# Designing a nanobody against KaiB

A glutamate on a helix of KaiB, a bacterial circadian clock protein, sits in the middle of this site, with more acidic residues on one side and a hydrophobic patch on the other.

Target: MRVTMASPRAAGAEIWELRLYVADRSPNCLLALANLEDACEKYLAGRYQLEVVDLQKDPRRAADDQILAVPTLVRRLPEPVRKVVGDLSDTDRLLAGLQLRRIDGAT

Starting nanobody: QVQLVESGGRLVQTGGSLRLSCAASGDLSGTKYIGWFRQAPGKEREFVAAIHLSSGNMYYADSVAGRFTISRDNAKNTVALQMNSLKPEDTAIYYCAARPVLYMTDDYDYWGQGTQVTVSS

Computed backbone of the complex, before any changes:
Amino acid sequence: MRVTMASPRAAGAEIWELRLYVADRSPNCLLALANLEDACEKYLAGRYQLEVVDLQKDPRRAADDQILAVPTLVRRLPEPVRKVVGDLSDTDRLLAGLQLRRIDGAT
Amino acid sequence: QVQLVESGGRLVQTGGSLRLSCAASGDLSGTKYIGWFRQAPGKEREFVAAIHLSSGNMYYADSVAGRFTISRDNAKNTVALQMNSLKPEDTAIYYCAARPVLYMTDDYDYWGQGTQVTVSS
């Protein structure tokens, strides 16, 4: 499911493109999604798009980002591409892995 | 257990307005979002709007942004969808949902029975 946020955000905010690879509704994958949504709500509200890719339904999509394990989060924008593997339960590791808030209004 | 009761669906004319309501009761401890989905005949259920319960952040499908407003009554577990500038393509059954995540359907989602909205030309 793809959900487009229309929440109000300041003009000129960069939109992050995030993709979460999962392999069904397993507890680890649902935990990763919940942790990711919580982080996006806190740090990226109004500034992200998230696609959830279920590799059990479409296994060929793993090649798009060279996915070797699930769950894996990929930040496709802003560049460079970053990956975080696992259930995303460590918020500091998640934020560090994403280099969150690279853009602080300068660009 | 979460119980959801939608109300407010009816026939309206193009350009009209309508307010849907969803009363949520029961144990909401696992619920992070309450929102609205809709399903037109012959189409898949599609996201309309949702509110994140702890932050109050609001999410809209592009097709309804600027015309629909989701809101929450802070004295009740009631979520409303104000629908303005209605179009025939808004005709659908509207479902309230209580969900632990926004971007993925799972076994822990709770759904209402739906309320019919019909927009005539």
């Amino acid at each position: 499911m793809r959900v487009t946020m229309a929440s109000p955000r300041a003009a000129g905010a960069e939109i992050w493109e995030l993709r979460l690879y999962v392999a069904d509704r397993s507890p680890n994958c649902l935990l990763a999604l919940a942790n990711l949504e919580d982080a996006c709500e806190k740090y990226l509200a109004g500034r992200y798009q998230l696609e959830v890719v279920d590799l059990q339904k479409d296994p060929r999509r793993a090649a798009d980002d060279q996915i070797l394990a699930v769950p894996t989060l990929v930040r496709r924008l802003p560049e460079p591409v970053r990956k975080v593997v696992g259930d995303l339960s460590d918020t500091d590791r998640l934020l560090a892995g994403l280099q969150l808030r690279r853009i602080d209004g300068a660009t | 257990q979460v119980q959801l009761v939608e109300s407010g669906g009816r026939l309206v004319q193009t350009g009209g307005s309508l307010r849907l309501s969803c009363a949520a009761s029961g144990d909401l401890s696992g619920t992070k979002y309450i929102g609205w989905f809709r399903q037109a005949p012959g189409k898949e259920r599609e996201f309309v709007a949702a509110i994140h319960l702890s932050s109050g952040n609001m999410y809209y499908a592009d097709s309804v942004a600027g015309r629909f407003t989701i809101s929450r009554d802070n004295a009740k577990n009631t979520v409303a969808l104000q629908m303005n500038s209605l179009k025939p393509e808004d005709t659908a059954i509207y479902y309230c949902a209580a969900r632990p995540v926004l971007y993925m359907t799972d076994d822990y989602d709770y759904w209402g029975q739906g309320t019919q909205v019909t927009v005539s030309s």

That glutamate is E37, with D38 and E41 further along the helix. Numbering is sequential along each chain, with no antibody scheme. Every structure and binding outcome here is a computer prediction, not a measurement. Each trial modifies the incumbent, meaning the best design so far.

## Trial 1: L102R

Binder L102, in CDR3, hydrogen-bonds to target E37 through its backbone. The L102R variant is thought to be less able to bind. It yields no reliable pose. Arginine could in principle keep that backbone bond, so its long, charged side chain may be the problem.

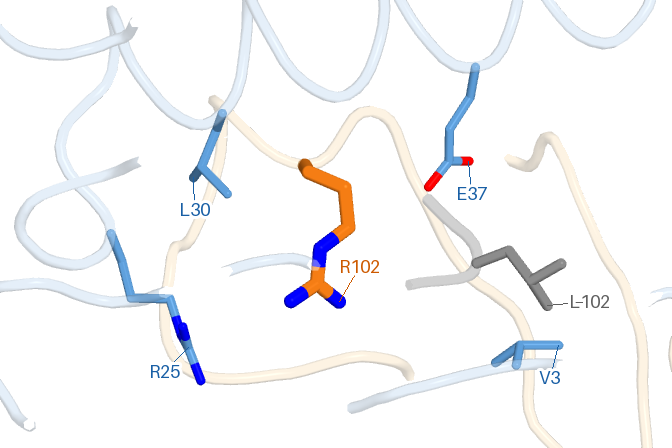
L102R laid onto the earlier pose near target V3, R25, L30 and E37, with the old side chain gray, the new one orange and target residues blue. In every panel, a dashed line is a polar contact in that particular model; the text counts only contacts that most of the models share.

## Trial 2: K32I

Binder K32, in CDR1, forms a salt bridge with target D38. Once K32I is made, the binder is predicted to grip more loosely than the incumbent. The model cannot place it with confidence. Isoleucine has no charge to offer D38, which likely explains the loss.

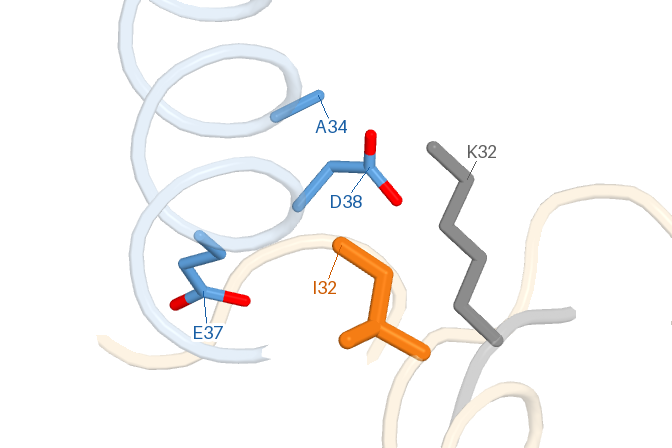
K32I beside target A34, E37 and D38.

## Trial 3: T105D

Binder T105, in CDR3, only grazes target R25. With T105D, predicted affinity rises sharply, and this becomes the incumbent.

D105 itself just brushes R25 and L30. Elsewhere, binder Y33 now rests against target E37, and binder Y59 gains packing and a hydrogen bond with target Y48. A negative charge near R25 may help, but no salt bridge appears, and the local contacts don't explain so large a gain.

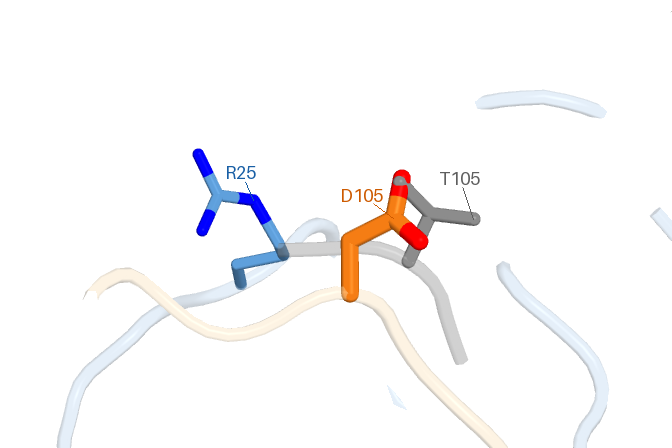
T105D beside target R25.

## Trial 4: V101Y

Binder V101, in CDR3, nestles against target L33, A34 and E37. The V101Y variant is expected to bind less well.

The tyrosine reaches L30 but leaves E37. Binder Y33, Y59 and Y103 also lose their packing against target E37, Y48 and L33, respectively. The ring seems too bulky for this spot on the helix.

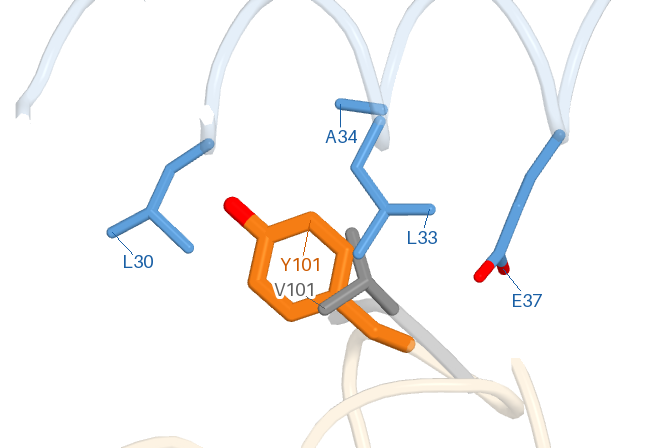
V101Y among target L30, L33, A34 and E37.

## Trial 5: Y33I

Binder Y33, in CDR1, lies against target E37 and hydrogen-bonds to it and to E41. After Y33I, the modelled grip is far looser. No dependable pose emerges. Isoleucine lacks both the ring and the hydroxyl, and either could matter.

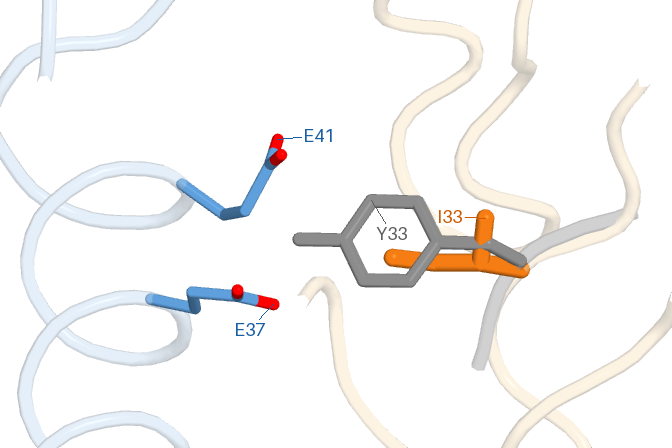
Y33I laid onto the earlier pose, with target E37 and E41.

## Trial 6: D105G

Binder D105 makes only glancing contact with target R25 and L30. With D105G, computed affinity drops steeply.

Glycine still skims R25, but binder Y33 loses its hydrogen bond to target E41, Y59 comes off target Y48, and M104 comes off target V52. Since aspartate beats both threonine and glycine, it may supply useful charge or hold CDR3 in a favorable shape.

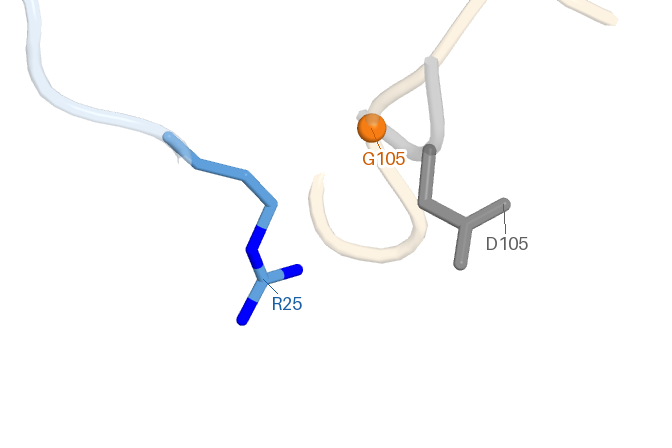
D105G beside target R25.

## Trial 7: Y59V and L102V

Binder Y59, in CDR2, touches target M5, E41 and Y48, hydrogen-bonding to the latter two. Binder L102 now leans on M5 while keeping its backbone bond to E37. The Y59V/L102V variant is thought to be much less able to bind.

Its placement is uncertain. Shrinking both side chains may leave M5 poorly covered, but neither replacement can be blamed individually.

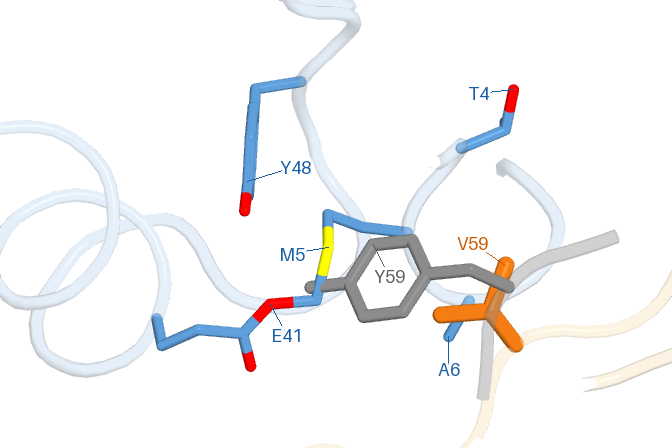
Y59V with target T4, M5, A6, E41 and Y48.

## Trial 8: S55D

Binder S55, in CDR2, hydrogen-bonds to target E41. Once S55D is made, the binder is expected to hold on far more loosely. The prediction settles on no trustworthy pose. A carboxylate facing E41 probably turns a hydrogen bond into repulsion.

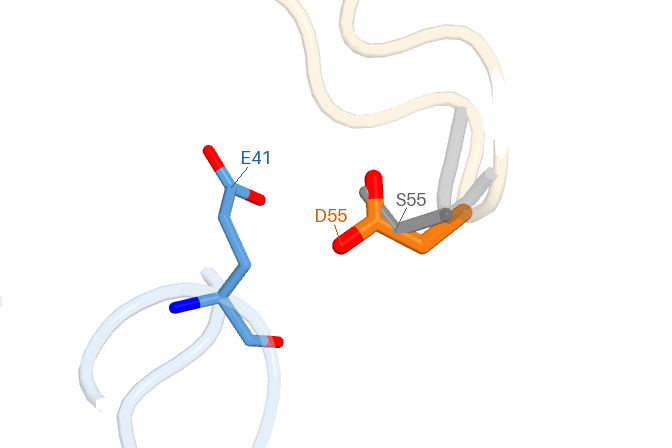
S55D laid onto the earlier pose beside target E41.

## Trial 9: S55Y and M58L

Binder S55 has its hydrogen bond to target E41, while binder M58, also in CDR2, brushes target A6, S7 and P8. With S55Y and M58L, predicted affinity increases, and both are carried forward.

Y55 lies across target E41 and K42, and binder Y33 gains packing against E41. L58 only grazes A6. A neutral ring covering those long side chains is a plausible benefit, though the trial cannot divide the credit.

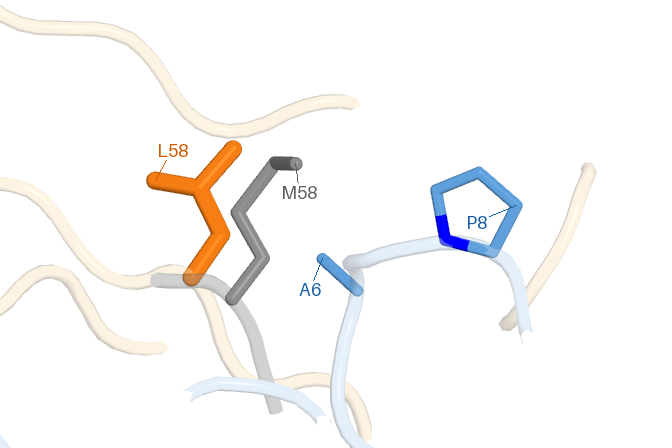
M58L near target A6 and P8.

## Trial 10: N57D and V101Y

Binder N57, in CDR2, hydrogen-bonds to both the backbone and side chain of target E41, and V101 sits against target L33, A34 and E37. The N57D/V101Y variant is predicted to bind far less well.

The pose shifts. D57 pairs with target R9, binder D62 pairs with target R2, and Y101 retains only E37. Binder Y33 loses its hold on E37 and its packing against E41, and the new salt bridges apparently do not compensate. Repulsion between D57 and E41 is plausible, but V101Y was already unfavorable alone, so the aspartate's share is unknown.

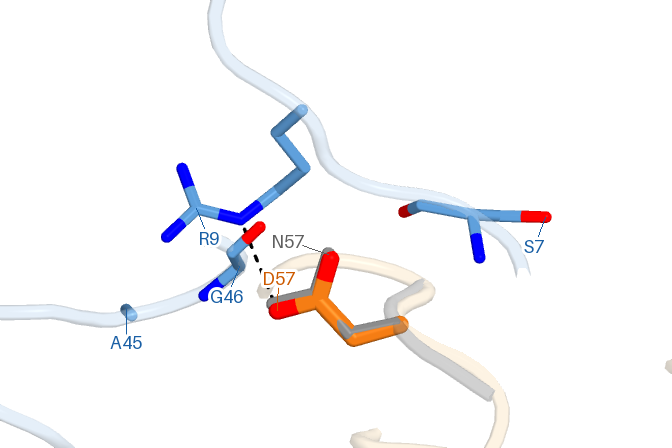
N57D with the old binder laid onto the new pose, near target S7, R9, A45 and G46.

## Trial 11: V101L

Binder V101 still contacts target L33, A34 and E37. After V101L, the modelled grip is looser than the incumbent's.

Leucine touches the same residues, while binder D105 gains a salt bridge to target R25 and binder Y108 meets target L30. However, Y33 loses its packing against E37, and M104 lifts off target V22 and V52. As with tyrosine, extra bulk seems to unseat the neighbors.

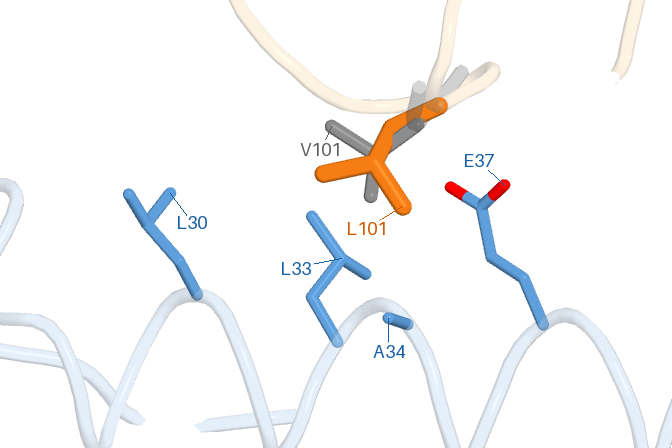
V101L among target L30, L33, A34 and E37.

## Trial 12: Y59I

Binder Y59 touches target M5, E41 and Y48, with hydrogen bonds to E41 and Y48. With Y59I, computed affinity goes up, making this the incumbent.

I59 rests only against E41. Binder Y33 lets go of E41, while binder H52 gains a hydrogen bond to target D38. The smaller side chain may let CDR2 settle differently, though the contacts don't clearly explain the gain. Tyrosine is evidently dispensable, so trial 7 may reflect L102V or valine being too short here.

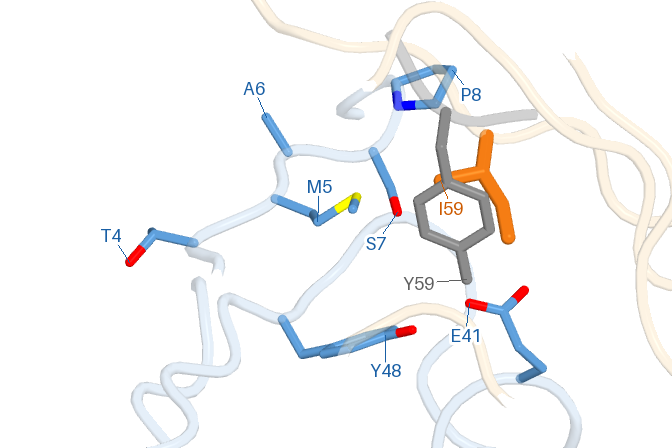
Y59I with target M5, E41, Y48 and nearby residues.

## Trial 13: Y103V

Binder Y103, in CDR3, lies among target V3, M5, L33, E37, L50 and V52, with a backbone hydrogen bond to E37. The Y103V variant is thought to be much less able to bind.

Valine keeps the backbone bond and touches V3, L33 and V52, but loses packing with M5, E37 and L50. It probably underfills the pocket.

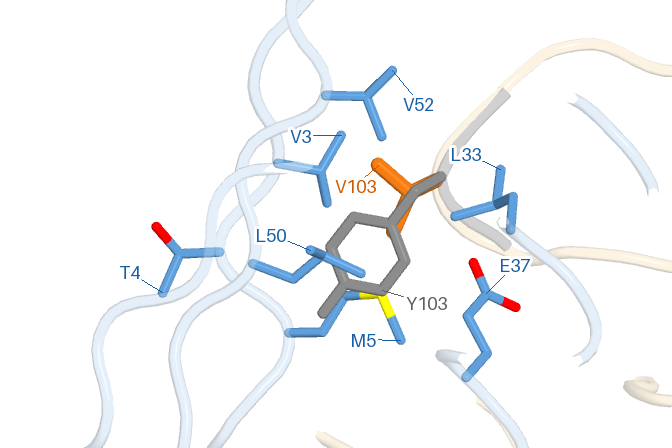
Y103V among target V3, M5, L33, E37, L50 and V52.

## Trial 14: Y33F

In the incumbent, binder Y33 lies against target E37 and hydrogen-bonds to it. Once Y33F is made, the binder is expected to grip more loosely.

The ring stays against E37, but the hydrogen bond goes with the hydroxyl. Binder Y103 and M104 also lose target V52. The penalty is milder than isoleucine's was on an earlier incumbent, suggesting that both ring and hydroxyl contribute.

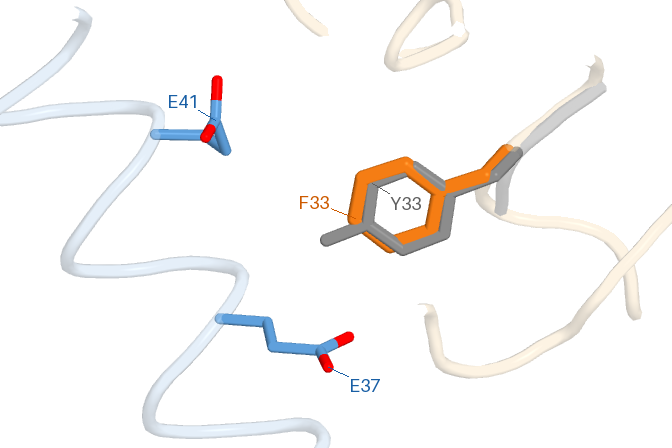
Y33F beside target E37 and E41.

## Trial 15: N57K

Binder N57 hydrogen-bonds to the backbone and side chain of target E41. With N57K, predicted affinity falls sharply.

No convincing pose is found. Lysine looks attractive beside a glutamate, but it probably cannot reproduce the short amide's hydrogen-bond geometry.

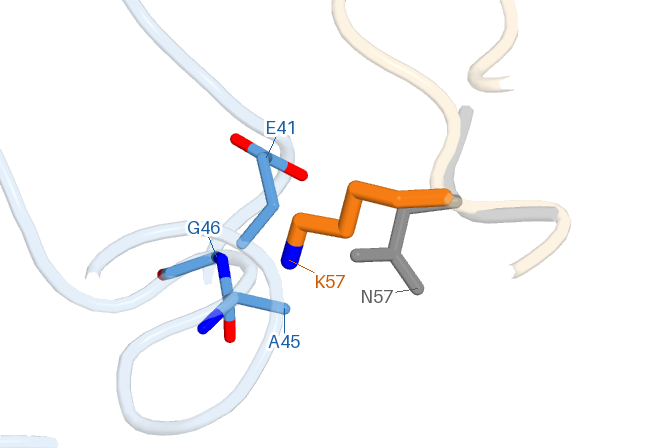
N57K laid onto the earlier pose near target E41, A45 and G46.

## Trial 16: Y103H

Binder Y103 still occupies the pocket lined by target V3, M5, L33, E37, L50 and V52. The Y103H variant is predicted to bind about as well, and the incumbent stays.

Histidine keeps the backbone bond and most of the packing, losing V52 but adding a side-chain hydrogen bond to E37. Binder I59 gains target M5, while M104 loses target L30 and V52. These exchanges may cancel out. Unlike valine, a flat ring seems sufficient to span the pocket.

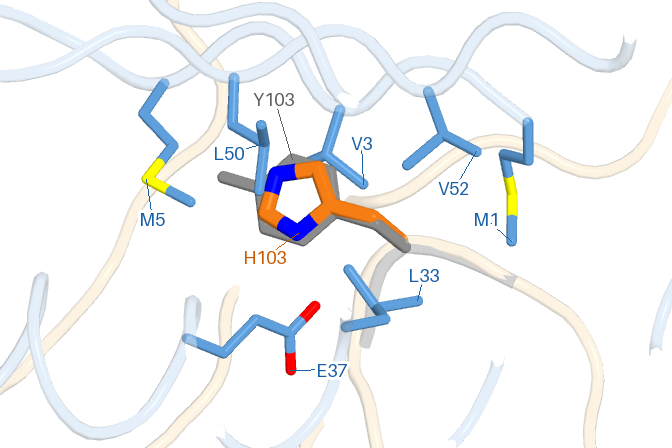
Y103H among target V3, M5, L33, E37, L50 and V52.

## The overall best design

The best design comes from trial 12 and carries S55Y, M58L, Y59I and T105D. It is predicted to bind far better than the starting nanobody, with a confidently modelled interface.

Final nanobody: QVQLVESGGRLVQTGGSLRLSCAASGDLSGTKYIGWFRQAPGKEREFVAAIHLSYGNLIYADSVAGRFTISRDNAKNTVALQMNSLKPEDTAIYYCAARPVLYMDDDYDYWGQGTQVTVSS

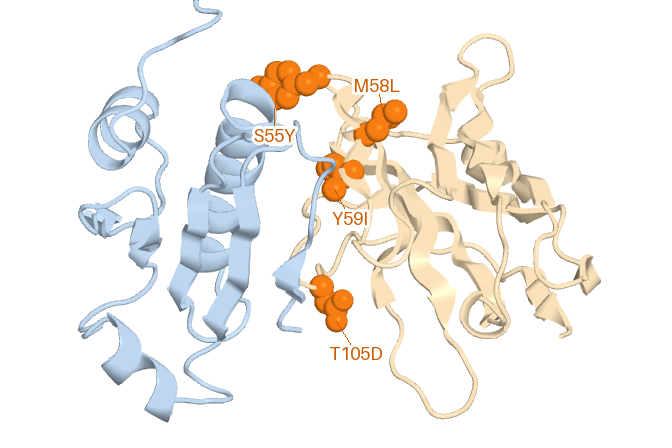
The final complex, with the target pale blue, the binder pale orange and the side chains that differ from the start as orange spheres.

## What KaiB wants from a binder

Along the acidic helix, the predictions favor well-placed polar partners: binder K32 and H52 for target D38, the Y33 hydroxyl and the backbone of 102 and 103 for E37, and N57 for E41. Binder Y55 and I59 cover E41, although Y55 was only tested together with L58.

On the hydrophobic side, they favor a compact valine at binder 101 and a ring, tyrosine or histidine, at 103. Binder L102 covers target M5, and M104, never varied, spans target V22, L30, L33 and V52. Aspartate is preferred at 105 for reasons that remain unclear; in the final model it touches target M1, while binder D107 pairs with R25.

The predictions argue against negative charge facing E41, extra bulk at 101, valine at 103, and losing the charge at 32 or the hydroxyl at 33. Adding positive charge is no shortcut on this acidic surface either, since both L102R and N57K lower predicted binding.